Side-chain changes in a minibinder against a Flavobacterium DUF4625 protein

The target is a DUF4625 domain-containing protein from Flavobacterium.

Target sequence: MKKIVLFLAVAVFAGCSSSDDAAKVELYLTSDGAQRPFFAETTQDVNADGENAILVYADRTGEQLNFDVVVGATGDNVVEHVEFIPNVSEGTVYQINDVFYSNVSVNSDTRLKGVFSGNLSDGTVEKYIECTFDVKKNASN

Starting binder sequence: MAKVYALTYLQFRKRHKDALYYRLAFILYDEENGRVFAVIDYKTKKGEYRVYTLYRFENGKLSVEEEEVVQ

A model of the two together, with the target as the first chain:
């Protein structure tokens, strides 16, 4: 017990207070009729299918959203491996299981912009989500 | 942290491509020693399983040290 760190959805933000730098929110998720901002980070790495991709991992208190896009890919249906965890301490993962819409409008060296929407499933329950993102790519991996 | 969760799911999917559905039952990130211990329950066409995985987390990457699958 003394050296065990339980990794339970610890999303502590120290908001930046420097004047008119109201942080531009880079990712919004809508689920259950509630739109809310997520903090998004990226890294470039090999995805689950062995492709060189931009991995996006986004979180807010108790929730997480992951997805990836192959480096340079744009257009329809290029957002892959969407995972939504509405309660990280419970751990259930909702993933693409059927028809799902996405579009990436920007996939440059520094920026990843797009949208996706559709039903995700845990095998029993479906959840409809919508996401918009305009995220900066991290310089290092 | 969100990266550790994301990499845990990614590494699981790479090794367990037959998983249809999965749930993270437990995760422990030992930051001091660079270790992640994860327990995932998953379902395949053949049945339901629990996998216990110990990862080394170094330089922003997870690598598997040990893994045990129990049905």
């Amino acid at each position: 017990m003394k050296k065990i760190v339980l990794f339970l959805a610890v999303a502590v933000f120290a908001g930046c207070s420097s004047s008119d730098d109201a942080a531009k929110v880079e990712l919004y998720l809508t689920s259950d009729g509630a739109q809310r901002p997520f903090f998004a980070e990226t890294t470039q790495d090999v995805n689950a299918d062995g492709e060189n991709a931009i991995l996006v991992y986004a979180d807010r208190t108790g929730e997480q959203l992951n997805f990836d896009v192959v480096v340079g890919a744009t257009g329809d249906n290029v957002v892959e491996h969407v995972e939504f965890i509405p309660n990280v301490s419970e751990g259930t993962v909702y993933q693409i299981n059927d028809v799902f819409y996405s579009n990436v409008s920007v996939n440059s060296d520094t920026r990843l912009k797009g949208v996706f929407s559709g039903n995700l499933s845990d095998g029993t329950v479906e959840k409809y989500i919508e996401c918009t993102f305009d995220v900066k790519k991290n310089a290092s991996n | 942290m969100a990266k550790v969760y994301a990499l845990t799911y990614l590494q699981f999917r790479k090794r367990h491509k037959d998983a249809l559905y999965y749930r993270l039952a437990f995760i422990l990130y030992d930051e001091e020693n660079g270790r992640v211990f994860a327990v995932i329950d998953y379902k395949t066409k053949k049945g339901e399983y629990r996998v216990y995985t110990l990862y080394r987390f170094e330089n922003g990457k997870l690598s598997v040290e040990e893994e045990e699958v129990v049905q």

All structures and outcomes here are computed predictions, not measurements.

The first trial changes the binder's alanine 2 to histidine, leucine 20 to phenylalanine and tyrosine 29 to glycine. Ala2 rests against target Asp59 and hydrogen-bonds through its backbone to Gln64, Leu20 makes a backbone hydrogen bond to target Gln95, and Tyr29 has no steady contact. The design ranks far lower than the starting reference. The model cannot place it reliably, so the responsible change is unclear.

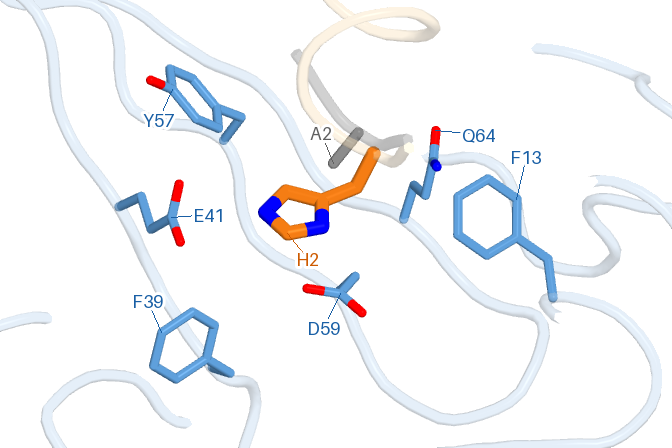
Alanine 2 to histidine near target Tyr57, Asp59 and Gln64, with the old side chain gray, the new one orange and target residues blue. In every panel, a dashed line is a polar contact in that particular model; some don't hold up in repeat predictions, and the text doesn't count them.

Trial 2 changes valine 4 to alanine, leucine 10 to lysine and lysine 14 to glycine, all in the first helix. Val4 has no lasting contact, Leu10 lies against target Asn47 and Ala48, and Lys14 touches Ala48 and hydrogen-bonds to the target's Val46 backbone. Predicted affinity is much lower. Lys10 takes up the Val46 bond and pairs with target Asp45, but Gly14 only grazes Ala48 and the binder shifts. The new salt bridge apparently cannot offset the rearrangement.

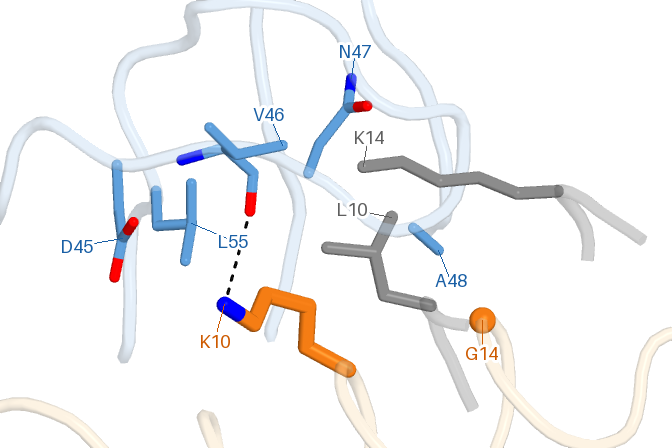
Leucine 10 to lysine and lysine 14 to glycine, beside target Asp45, Val46, Asn47 and Ala48.

Trial 3 changes tyrosine 5 to glycine, removing a ring that leans on target Gln64. The predicted effect is negative. Gly5 hardly reaches Gln64, and glycine's flexibility may also weaken the helix.

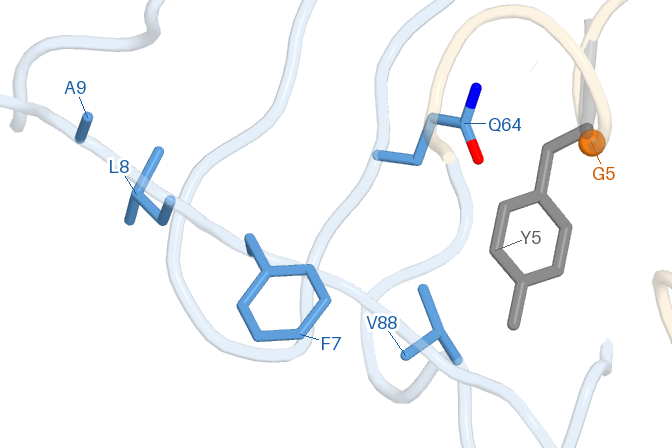
Tyrosine 5 to glycine, with target Gln64 and Val88.

Trial 4 changes lysine 17 to arginine, arginine 23 to leucine and leucine 28 to phenylalanine. Lys17 hydrogen-bonds to the target's Ala48 backbone, and Leu28 has no steady contact. Arg23 forms a salt bridge with target Glu90, bonds to its backbone and lies along Gly91 and Thr92. The design ranks about level with the reference, which is retained. Leu23 only brushes that loop, while Arg17 keeps its hydrogen bond and adds a salt bridge to target Asp49. Loss and gain may cancel.

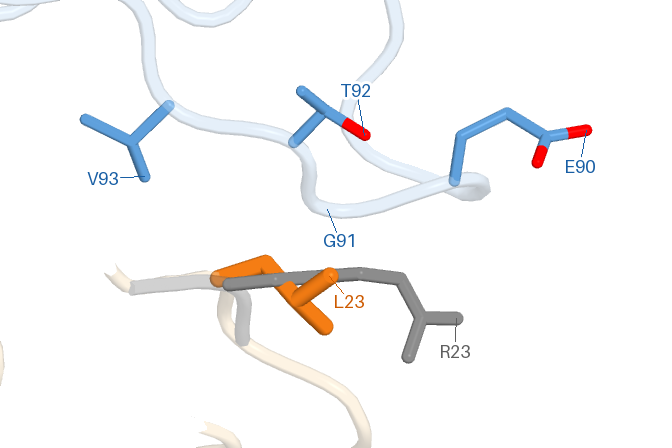
Arginine 23 to leucine, beside target Glu90, Gly91, Thr92 and Val93.

Trial 5 changes leucine 10 to isoleucine, at the contact with target Asn47 and Ala48. Predicted affinity is essentially unchanged, and the reference stays. Ile10 touches target Asn47 and Leu55, and binder Lys14 loses its bond to Val46. A hydrophobic side chain of the same size seems to serve equally well.

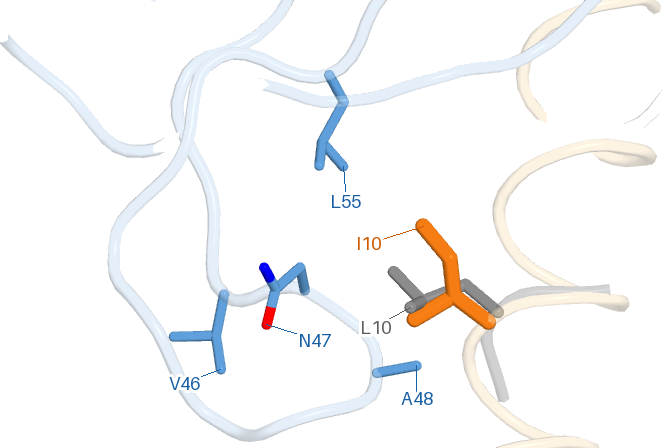
Leucine 10 to isoleucine, with target Asn47, Ala48 and Leu55.

Trial 6 changes alanine 6 to glycine, leucine 10 to phenylalanine and arginine 23 to histidine. Ala6 sits against target Tyr57, Leu10 against Asn47 and Ala48, and Arg23 against Glu90 through Thr92. By the model, this design is far less likely to bind. Gly6 makes only faint contacts, Phe10 meets target Leu55, Asn66 and Phe67 instead, and His23 keeps the bond to the Glu90 backbone without the salt bridge. A poorer helix fit is plausible, though no change is isolated.

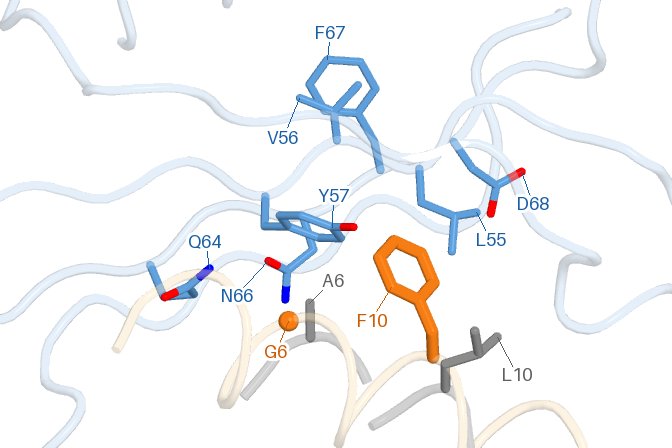
Leucine 10 to phenylalanine and alanine 6 to glycine, with target Leu55, Tyr57, Asn66 and Phe67.

Trial 7 changes arginine 13 to threonine, tyrosine 21 to histidine and leucine 24 to tyrosine. Arg13 touches target Ala48 and forms a salt bridge with Glu83. In the first strand, Tyr21 hydrogen-bonds to target Asn97 and covers Asp122 and Gly123, while Leu24 pairs backbone to backbone with target Gly91. The predicted effect is strongly negative. Thr13 loses the salt bridge, His21 bonds to the Gly123 backbone instead of Asn97, and the binder shifts. Tyr24 takes over target Ile85 and Val93 from binder Tyr9, so crowding and the lost charge may both contribute.

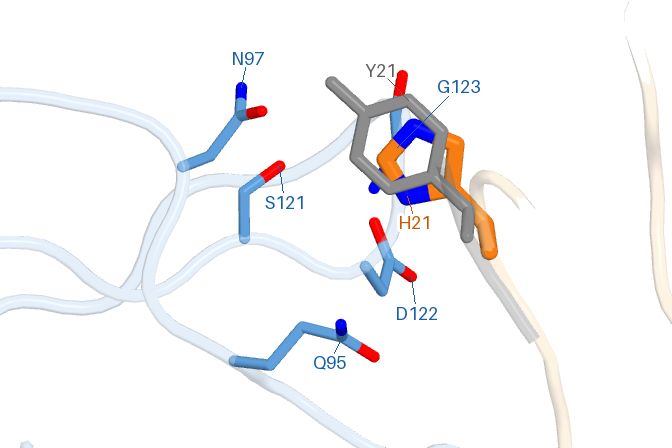
Tyrosine 21 to histidine, with target Asn97, Asp122 and Gly123.

Trial 8 changes tyrosine 22 to serine. Tyr22 hydrogen-bonds to target Glu83 and Gln95 and lies over Val93 and Gln95. The design ranks far lower. Ser22 loses the hydrogen bonds and scarcely meets Val93 or Gln95, and the binder moves. Serine is probably too short to anchor the strand.

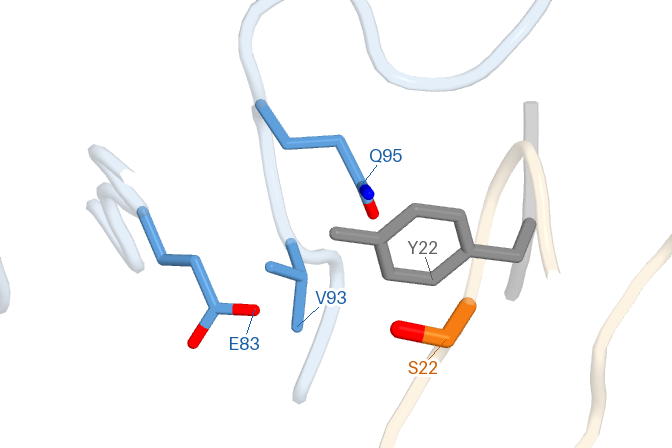
Tyrosine 22 to serine, with target Glu83, Val93 and Gln95.

Trial 9 changes methionine 1 to leucine, alanine 2 to glycine and lysine 14 to tyrosine. Met1 has no steady contact, Ala2 meets target Asp59 and Gln64, and Lys14 meets target Val46 and Ala48. Predicted affinity is lower. Gly2 keeps its backbone bond but loses Asp59, and Tyr14 keeps Ala48 but loses the Val46 bond. Either loss could account for the decline.

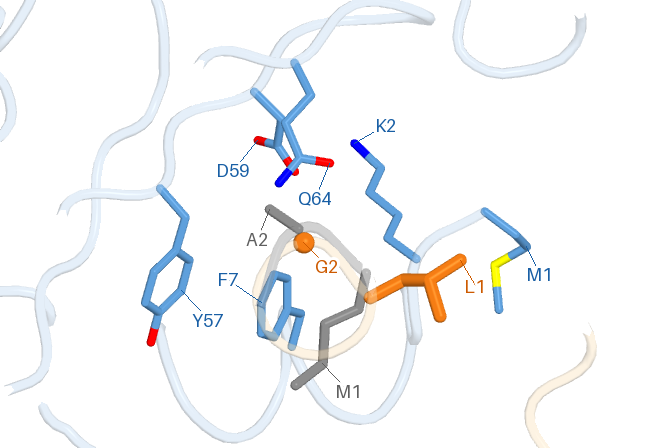
Alanine 2 to glycine and methionine 1 to leucine, near target Tyr57, Asp59 and Gln64.

Trial 10 changes arginine 13 to glycine, removing the side chain that touches target Ala48 and pairs with Glu83. The model finds this design much less likely to bind and settles on no reliable arrangement. Together with the threonine variant, this suggests that the long, positive side chain matters, although glycine may also loosen the helix.

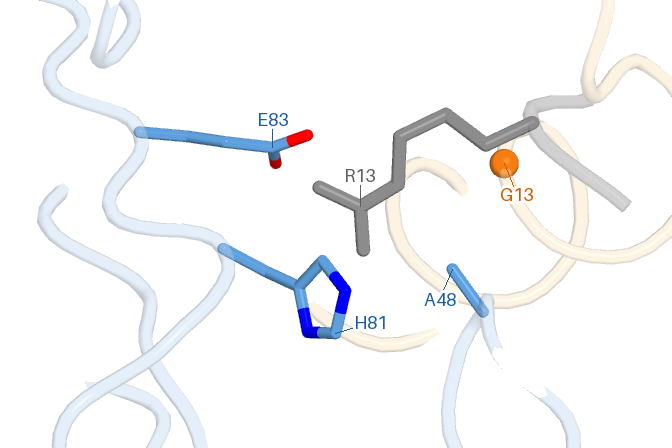
Arginine 13 to glycine, with target Ala48, His81 and Glu83.

Trial 11 changes alanine 2 to glutamine, leucine 10 to arginine and phenylalanine 57 to leucine. Ala2 adjoins target Asp59 and Gln64, Leu10 adjoins target Asn47 and Ala48, and binder Phe57 has no regular contact. The design falls far lower in rank. Its placement is too uncertain for contacts to explain why, but both designs with a positive charge at position 10 fare poorly.

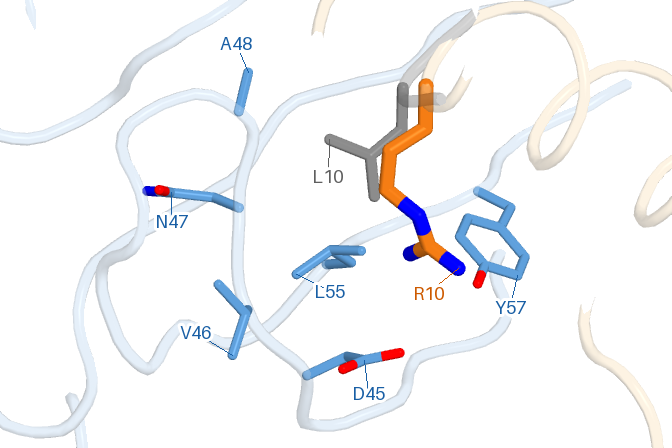
Leucine 10 to arginine, with target Asp45, Asn47, Ala48 and Leu55.

Trial 12 changes alanine 2 to methionine, beside target Asp59 and Gln64. The predicted effect is negative. Met2 keeps the original contacts and also lies against Gln64, so lost contacts are not the explanation. This polar spot may offer little reward for a longer side chain.

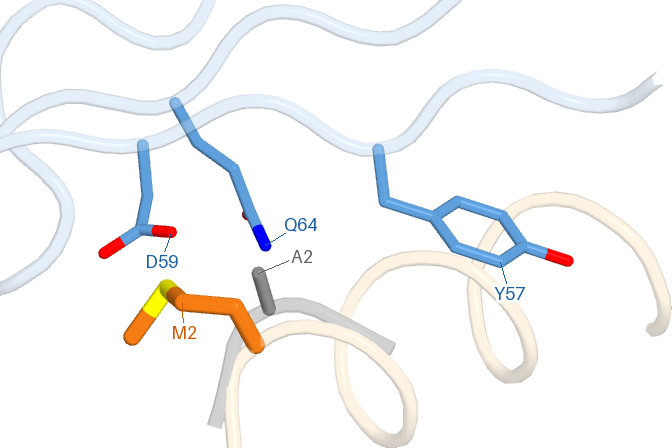
Alanine 2 to methionine, with target Tyr57, Asp59 and Gln64.

Trial 13 changes arginine 23 to asparagine, leucine 24 to alanine and isoleucine 27 to leucine. Arg23 engages target Glu90 through Thr92, Leu24 bonds to the target's Gly91 backbone, and Ile27 has no steady contact. Predicted affinity is lower. Ala24 preserves the backbone bond, while Asn23 loses Glu90 and only skims the loop. That loss may matter more here than in trial 4, where a salt bridge formed elsewhere.

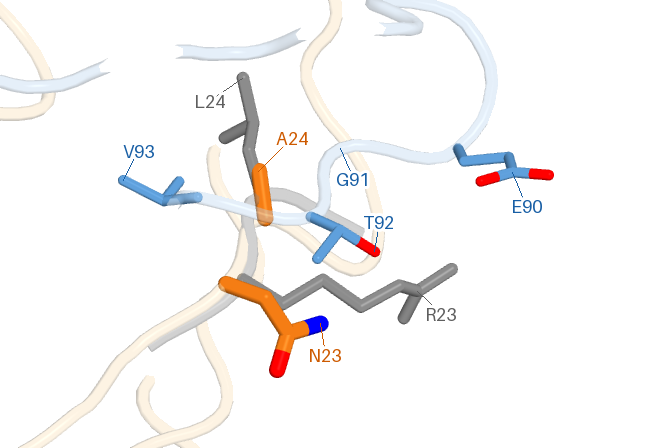
Arginine 23 to asparagine and leucine 24 to alanine, beside target Glu90 through Val93.

Trial 14 changes isoleucine 27 to phenylalanine, at a position with no consistent target contact. The predicted effect is neutral, and the reference stands. Phe27 finds no steady partner either, which probably explains the indifference.

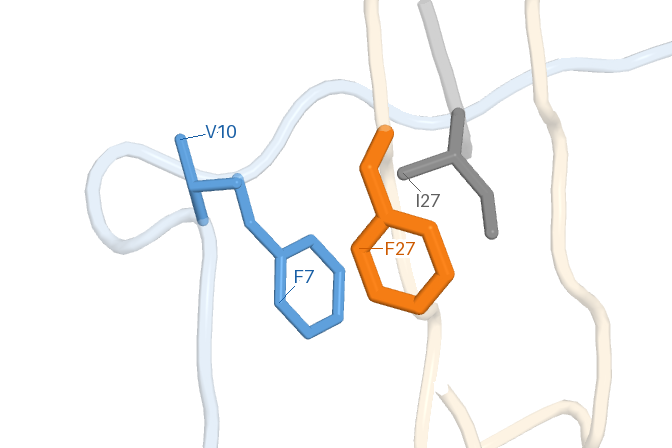
Isoleucine 27 to phenylalanine, with target Phe7 and Val10.

Trial 15 changes tyrosine 21 to threonine, replacing the ring that meets target Asn97, Asp122 and Gly123. The design ranks higher and becomes the reference. Thr21 touches only Asp122, and binder Tyr22 loses its hydrogen bond to target Gln95, so contacts do not explain the gain. Threonine's branched side chain favors strands and may steady this one.

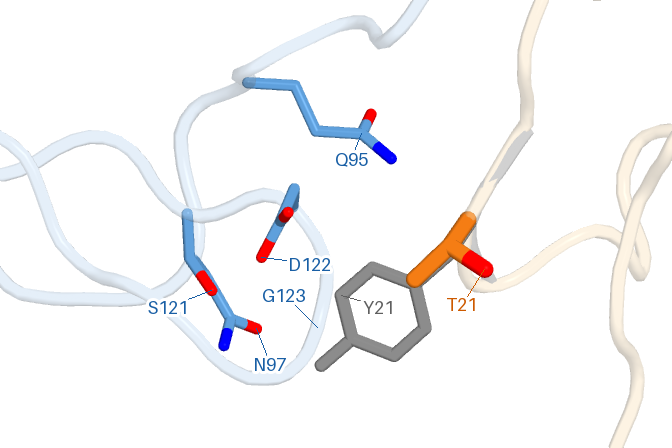
Tyrosine 21 to threonine, with target Asn97, Asp122 and Gly123.

Trial 16 changes tyrosine 22 to phenylalanine in the Thr21 reference, where Tyr22 hydrogen-bonds to target Glu83 and covers Val93 and Gln95. By the model, the design is less likely to bind. Phe22 keeps the ring contacts but cannot bond to Glu83, and a new hydrogen bond from binder Arg13 to target Gln95 does not make up for it. Serine's larger penalty suggests that both ring and hydroxyl contribute.

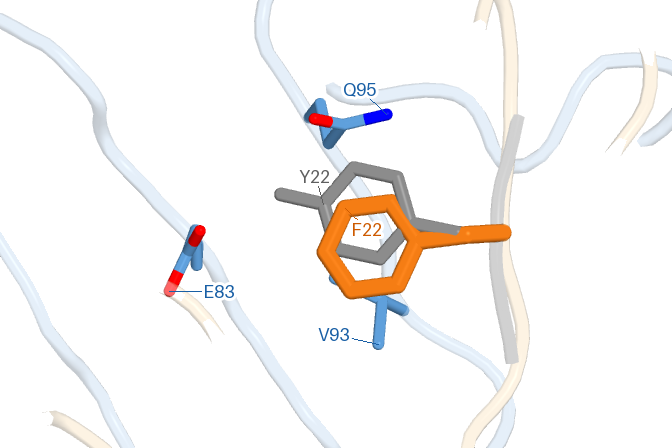
Tyrosine 22 to phenylalanine, with target Glu83, Val93 and Gln95.

Trial 17, also built on the Thr21 reference, changes tyrosine 9 to leucine, leucine 24 to valine and lysine 46 to asparagine. Tyr9 lies against target Glu83, Ile85 and Val93, Leu24 bonds to the target's Gly91 backbone, and Lys46 has no steady contact. The predicted effect is positive, and all three changes are kept. Leu9 touches only Glu83, and Val24 retains the backbone bond. Binder Tyr5 now reaches target Ile85, and Tyr22 rests against Glu83. Smaller side chains may let these rings settle closer, but no single change can be credited.

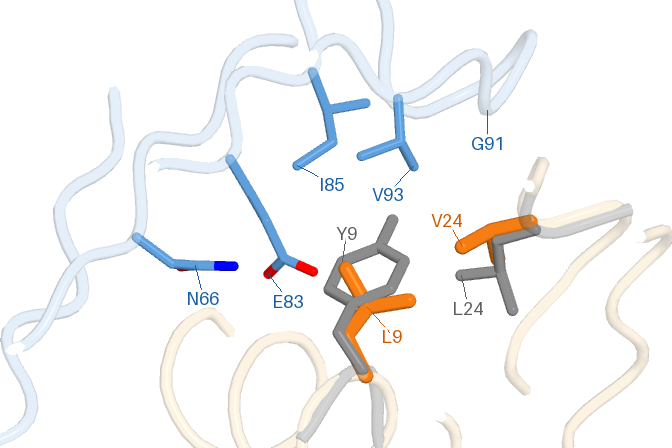
Tyrosine 9 to leucine and leucine 24 to valine, with target Glu83, Ile85, Gly91 and Val93.

This design, carrying Leu9, Thr21, Val24 and Asn46, is the best overall. It ranks far higher than the start, and its interface is predicted with confidence.

Final binder sequence: MAKVYALTLLQFRKRHKDALTYRVAFILYDEENGRVFAVIDYKTKNGEYRVYTLYRFENGKLSVEEEEVVQ

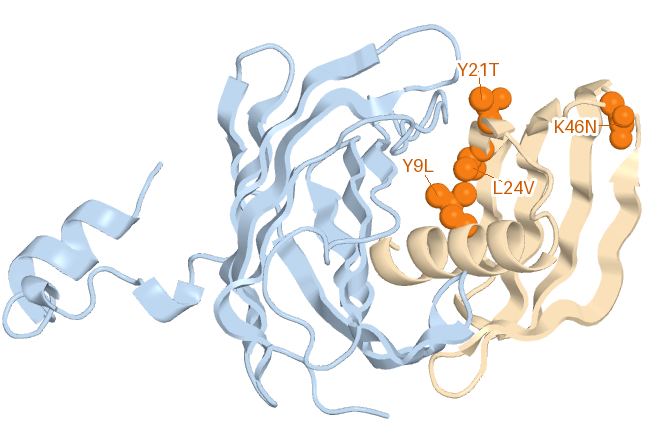
The final complex, with the target pale blue, the binder pale orange and side chains that differ from the start as orange spheres.

Against this target, the predictions favor a helix and a strand that meet around target Glu83. The clearest needs are binder Arg13 for the salt bridge and Tyr22 for its hydroxyl and its ring over target Val93 and Gln95. The helix does best with alanine at 2, tyrosine at 5 and leucine or isoleucine at 10. Less directly, the results support keeping Ala6 against target Tyr57, Lys14 near Val46 and Arg23 along the Glu90 loop. The strand bonds to the target through its backbone at 20 and 24, and prefers threonine to tyrosine at 21. Leu9 and Val24 are favored only as a set with Asn46.

The predictions argue against glycine at the helix's contact positions, longer side chains at 2 and the loss of either ring or hydroxyl at 22. Designs with a charged or aromatic residue at 10, or tyrosine at 24, also rank poorly, though always alongside other changes.